Side-chain substitutions in an antibody Fv directed at a YbaB/EbfC nucleoid-associated protein

The target, a YbaB/EbfC family protein from candidate-phyla bacteria, possibly a single domain: MFEQLREVNKLRKQAAELKREMERITVEVVEGGVKIVMRGDQQVEKIEYDGEAREDLKRAFNKAVKESQKKVAQKLSGLVSGMKIPSI

The starting Fv: VH: EVQLLESGGGLVQPGGSLRLSCAASGFDVSAINMAWVRQAPGKGLEWVSRIKADDGSTHYADSVKGRFTISRDNSKNTLYLQMNSLRAEDTAVYYCAGTSFNLFLLLLGLESDALAHWGQGTLVTVSS VL: DIQMTQSPSSLSASVGDRVTITCRASQSIDDDLAWYQQKPGKAPKLLIYKAELLQTGVPSRFSGSGSGTEFSLTISGLQPDDFATYYCQQDYSLPFTFGQGTKVEIK

The site is largely helical. VH CDR-H3 lies against target V8 to K19, Q69 to V80 and the tail P86 to I88. CDR-H1 and CDR-H2 meet target N9 and R12, while VL faces target K66, K70 and Q74. Numbering is sequential along each chain, and unprefixed contact partners belong to the target. All structures and binding changes are computed, and none has been confirmed by measurement. The starting design serves as the first lead.

1. VH G26L + VH L108E. G26, in CDR-H1, only brushes target L5, while L108, in CDR-H3, rests on Q69, V72 and A73. The modelled interaction gets weaker. VH L26 reaches M1, but VH E108 merely grazes Q69. A carboxylate probably suits the nonpolar V72 and A73 surface poorly.

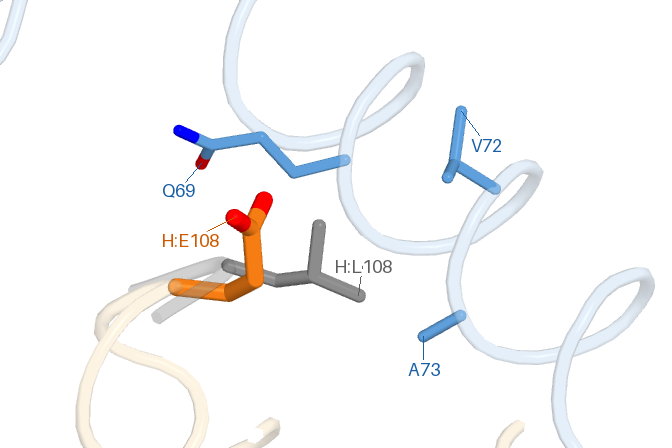
VH L108E is shown with target Q69, V72 and A73, with the old side chain gray, the new one orange and target residues blue. Here and below, any dashes link polar atoms that lie close in one sampled model; the text counts only contacts that most of the models share.

2. VH L110G + VL K50R. L110, in CDR-H3, lies against target Q69 and K70, and K50, in CDR-L2, has a backbone hydrogen bond with K70. Predicted binding is greatly reduced. VH G110 makes no lasting contact, and VL R50 keeps the bond but brings positive charge close to K66 and K70. Lost packing and repulsion may both contribute.

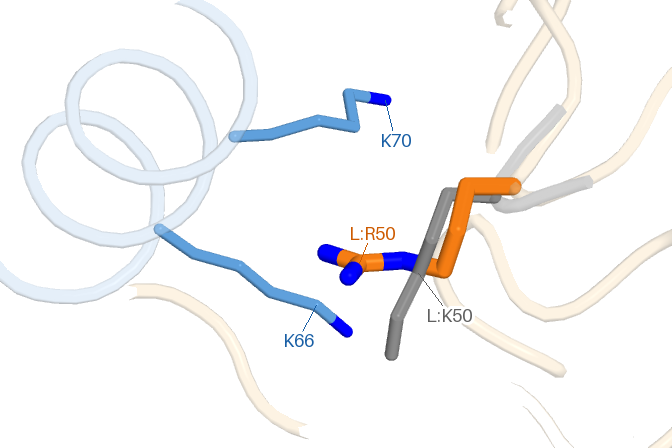
VL K50R is shown with target K66 and K70.

3. VH G26I + VH L110I. G26 skims target L5, and L110 covers Q69 and K70. This variant is less likely to bind, by the model. VH I26 only grazes F2 and L5, and VH I110 keeps the leucine's partners, although VL D31 stops packing against K70. These small shifts offer no clear explanation.

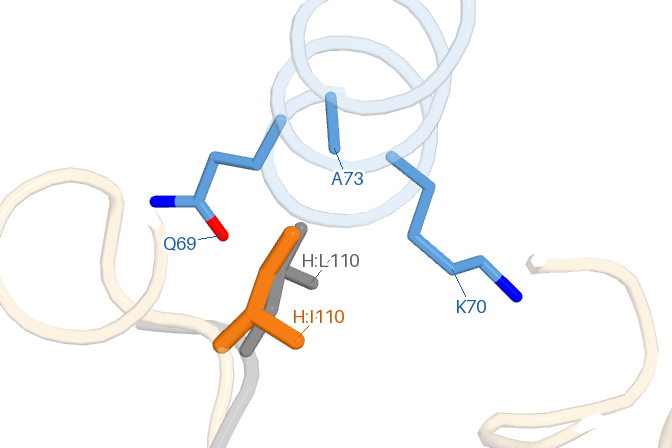
VH L110I is shown with target Q69, K70 and A73.

4. VH L103W + VH L105T. In CDR-H3, L103 contacts target L11 and P86 and forms a main-chain hydrogen bond with P86, while L105 hardly reaches A73. The modelled interaction gets much weaker. VH W103 lies on L11, A15 and I85 without the P86 bond, and VH T105 has no stable partner. The bulky indole may push the loop out of register with the target's tail.

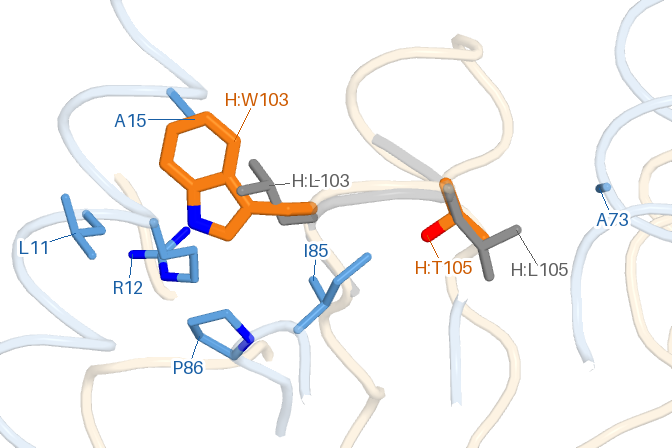
VH L103W + VH L105T is shown with target L11, A15, A73, I85 and P86.

5. VH A31D + VH S100I. A31, in CDR-H1, touches target N9 and has a backbone hydrogen bond with R12, and S100, in CDR-H3, brushes I88. Predicted binding falls sharply. VH D31 contacts N9 and I88 but loses the R12 bond, and VH I100 adds little. Placing a charge against nonpolar I88 may be part of the cost.

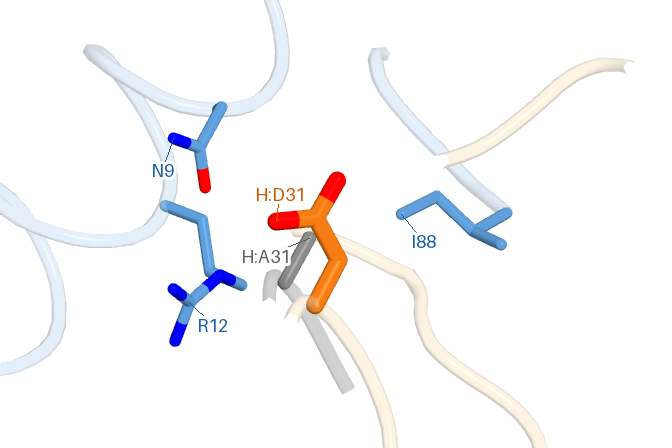
VH A31D is shown with target N9, R12 and I88.

6. VH L110H + VL D31Y. L110 sits on target Q69 and K70, while D31, in CDR-L1, forms salt bridges with K66 and K70 despite the like charge of nearby E67. By the model, the variant is far less likely to bind. Its placement is too uncertain for new contacts to be read. Removing an acid from between the lysines is one plausible cause.

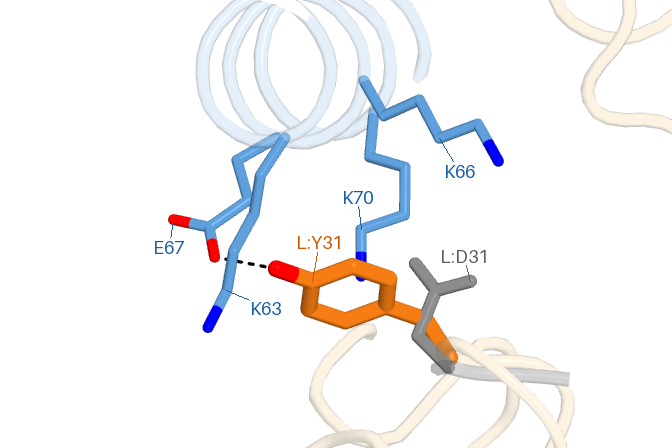
VL D31Y is shown with target K66, E67 and K70.

7. VH D54I + VH L108N. D54, in CDR-H2, pairs with target R12 and R20, and L108 covers Q69, V72 and A73. Predicted binding is severely reduced, and again no reliable arrangement emerges. Isoleucine cannot form salt bridges and asparagine is a poor match for a nonpolar patch, so either could be responsible.

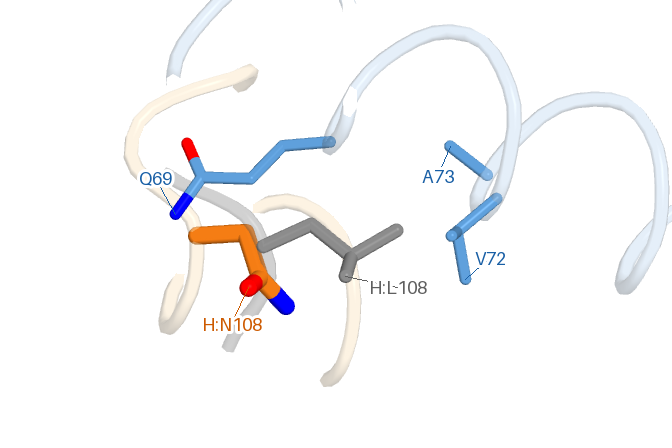
VH L108N is shown with target Q69, V72 and A73.

8. VH A31I + VH F104L. A31 meets target N9 and R12, and the ring of F104, in CDR-H3, spans A73 and V80. The modelled interaction weakens. VH I31 retains its partners and adds I88, whereas VH L104 trades A73 and V80 for L76. The smaller leucine probably cannot fill the ring's place.

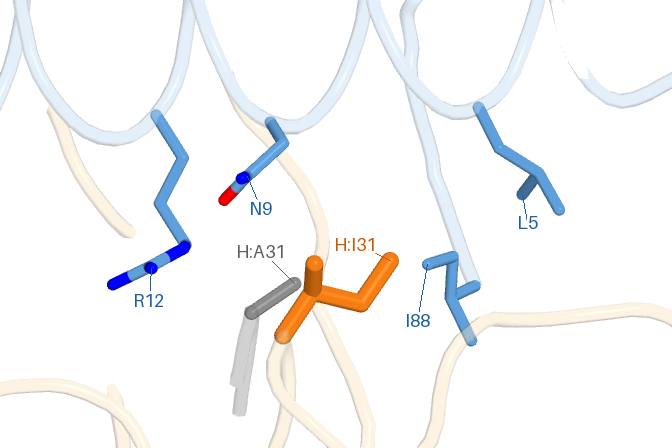
VH A31I is shown with target L5, N9, R12 and I88.

9. VH D28E + VL L53V. D28, in CDR-H1, hydrogen-bonds to target N9, and L53, in CDR-L2, touches K70 and Q74. Predicted binding is essentially unchanged, and the lead stays. VH E28 keeps the N9 bond, reaches L5 and forms a salt bridge with R6, while VL V53 loses Q74. Gain and loss may cancel, or neither may matter much.

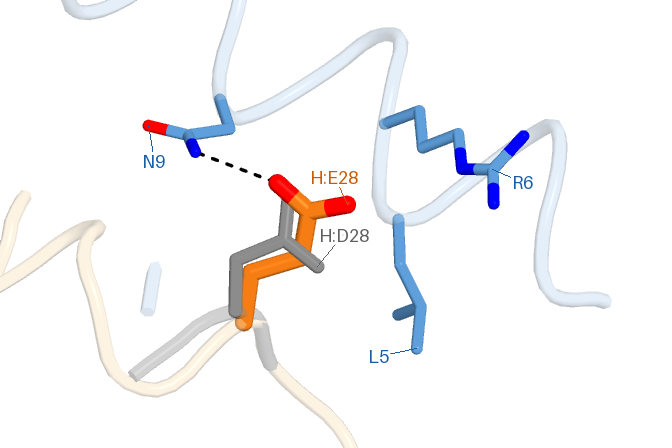
VH D28E is shown with target L5, R6 and N9.

10. VH L106F + VH G109N. In CDR-H3, L106 lies on target A15 and K19, and G109 barely reaches K19. The modelled interaction gets stronger, and this variant becomes the current lead. VH F106 extends the packing to A16, and VH N109 hydrogen-bonds to K19. Small alanines plausibly leave room for a flat ring, while the amide offers the lysine a polar partner. The gain belongs to the pair.

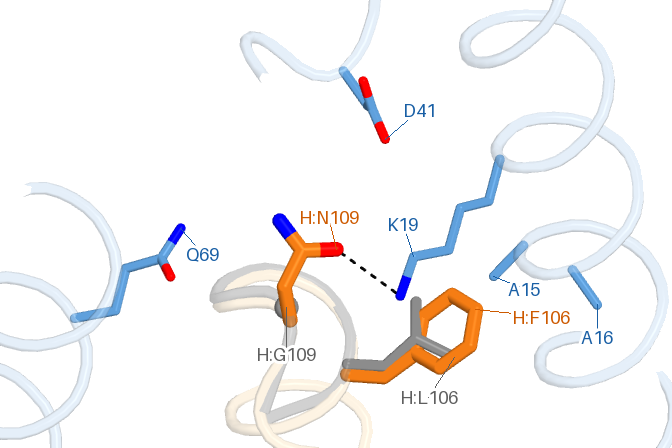
VH L106F + VH G109N is shown with target A15, A16 and K19.

11. VH F104Y + VH L108S. In the current lead, F104 contacts target A73 and V80, while L108 covers V72 and A73 and has a backbone hydrogen bond with Q69. Predicted binding is much reduced. VH Y104 bonds to the Q69 backbone and contacts V72, A73 and L76 but leaves V80, and VH S108 touches only Q69. The new hydrogen bond apparently cannot repay the lost nonpolar packing.

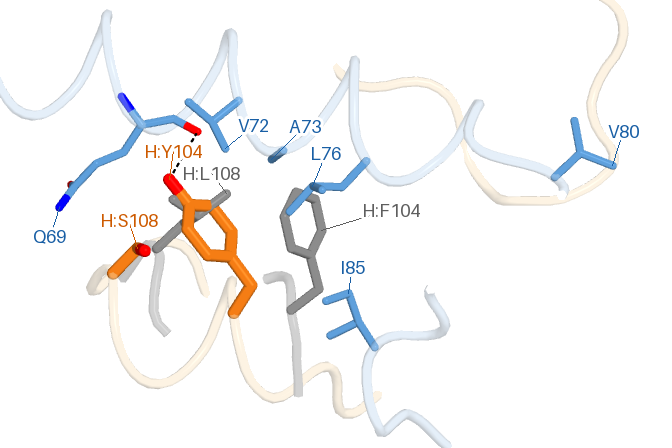
VH F104Y + VH L108S is shown with target Q69, V72, A73, L76 and V80.

12. VH G26F + VH N102G. G26 grazes target L5, and N102, in CDR-H3, lightly touches I85, P86 and S87. The model makes this variant much less likely to bind. VH F26 finds F2 and VH G102 only brushes S87, while neighbouring VH L103 loses both its packing and its main-chain bond with P86. Glycine may loosen the segment that holds the tail.

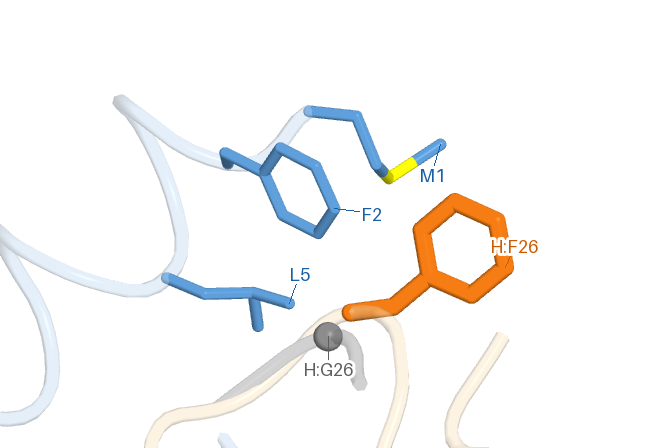
VH G26F is shown with target M1, F2 and L5.

13. VH F106E + VH L108Y. F106 covers target A15, A16 and K19, and L108 meets Q69, V72 and A73. The modelled interaction becomes far weaker. VH E106 contacts K19, with a backbone hydrogen bond but no salt bridge, and abandons both alanines. VH Y108 loses A73 and the Q69 bond. Poorer coverage of both nonpolar patches is the likely reason.

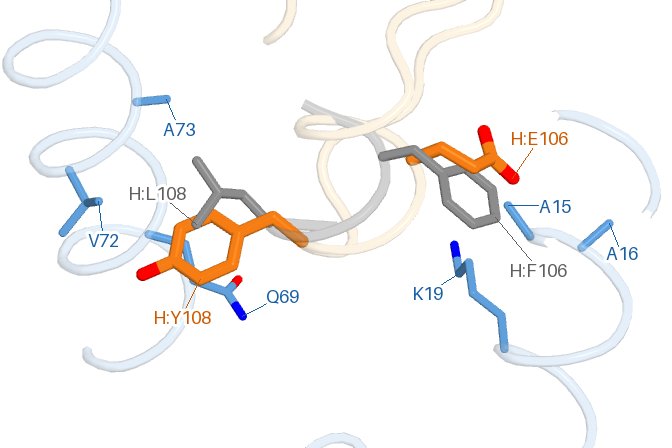
VH F106E + VH L108Y is shown with target A15, A16, K19, Q69, V72 and A73.

14. VH F104L + VH N109G. F104 bridges target A73 and V80, and N109 hydrogen-bonds to K19. Predicted binding is reduced. VH L104 shifts to L76, as in variant 8, and the restored glycine gives up the K19 bond. The recurrence suggests a preference for phenylalanine at 104, although the substitution is never tested alone.

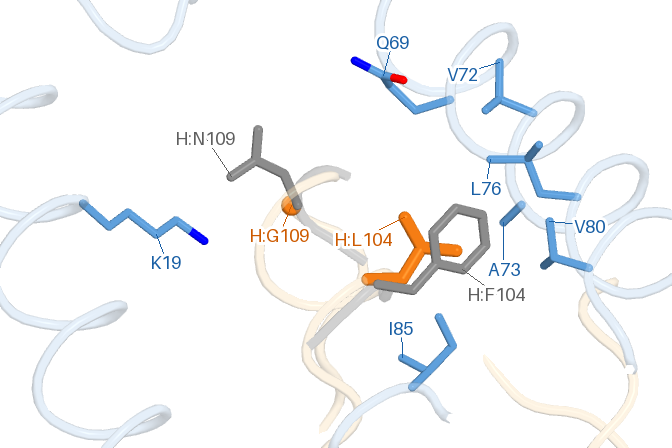
VH F104L + VH N109G is shown with target K19, A73, L76 and V80.

15. VH D28P + VH A53T. D28 hydrogen-bonds to target N9, and A53, in CDR-H2, just reaches R12. Predicted binding is improved, and the variant becomes the current lead. VH P28 exchanges the N9 bond for packing against F2 and R6, and adjacent VH F27 gains L5. VH T53 both touches and hydrogen-bonds to R12. Proline may steady CDR-H1 against the helix while the hydroxyl secures the arginine, but their shares cannot be separated.

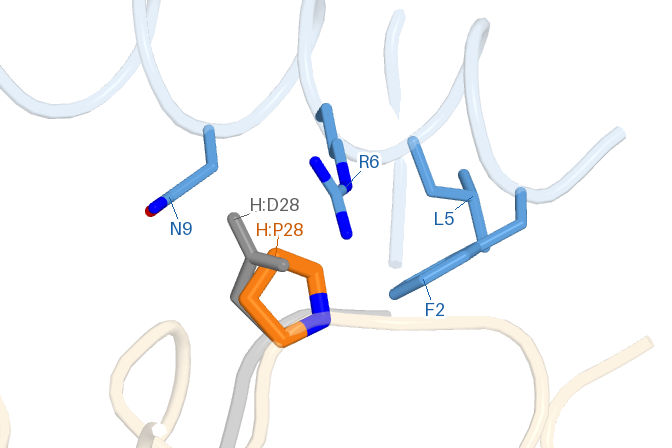
VH D28P is shown with target F2, L5, R6 and N9.

The best design overall is variant 15, carrying VH D28P + A53T + L106F + G109N with VL unaltered. Its interface is modelled with confidence, and it is predicted to bind better than the starting Fv.

Its sequence: VH: EVQLLESGGGLVQPGGSLRLSCAASGFPVSAINMAWVRQAPGKGLEWVSRIKTDDGSTHYADSVKGRFTISRDNSKNTLYLQMNSLRAEDTAVYYCAGTSFNLFLFLLNLESDALAHWGQGTLVTVSS VL: DIQMTQSPSSLSASVGDRVTITCRASQSIDDDLAWYQQKPGKAPKLLIYKAELLQTGVPSRFSGSGSGTEFSLTISGLQPDDFATYYCQQDYSLPFTFGQGTKVEIK

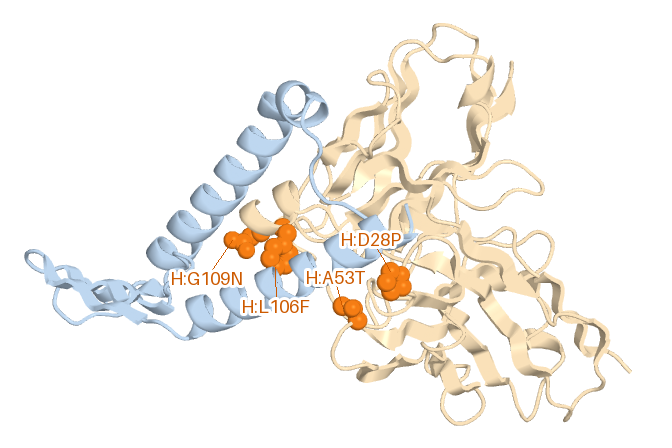
The whole final complex is shown with the target pale blue, the binder pale orange and the side chains that differ from the start as orange spheres.

For this target, the predictions favor a hydrophobic CDR-H3: VH F104 on target A73 and V80, F106 on A15 and A16, L108 on V72 and A73, and L110 against Q69 and K70. VH F101 and L103 hold the target's tail through main-chain bonds to I88 and P86, and VH F27 and P28 cover the start of its first helix. Around this core, they favor polar or acidic partners for basic residues: VH T53 and D54 for target R12, VH N109 and E111 for K19, and VL D31 and E52 for the K66 and K70 region.

Because substitutions come in pairs, the cautions are inferences. The predictions disfavor polar or charged replacements at VH 106 and 108, departures from VH L103, F104 and L110, larger residues at VH 26 and 31, glycine at VH 102, removal of the acids at VH 54 and VL 31, and arginine at VL 50 beside the target's lysines.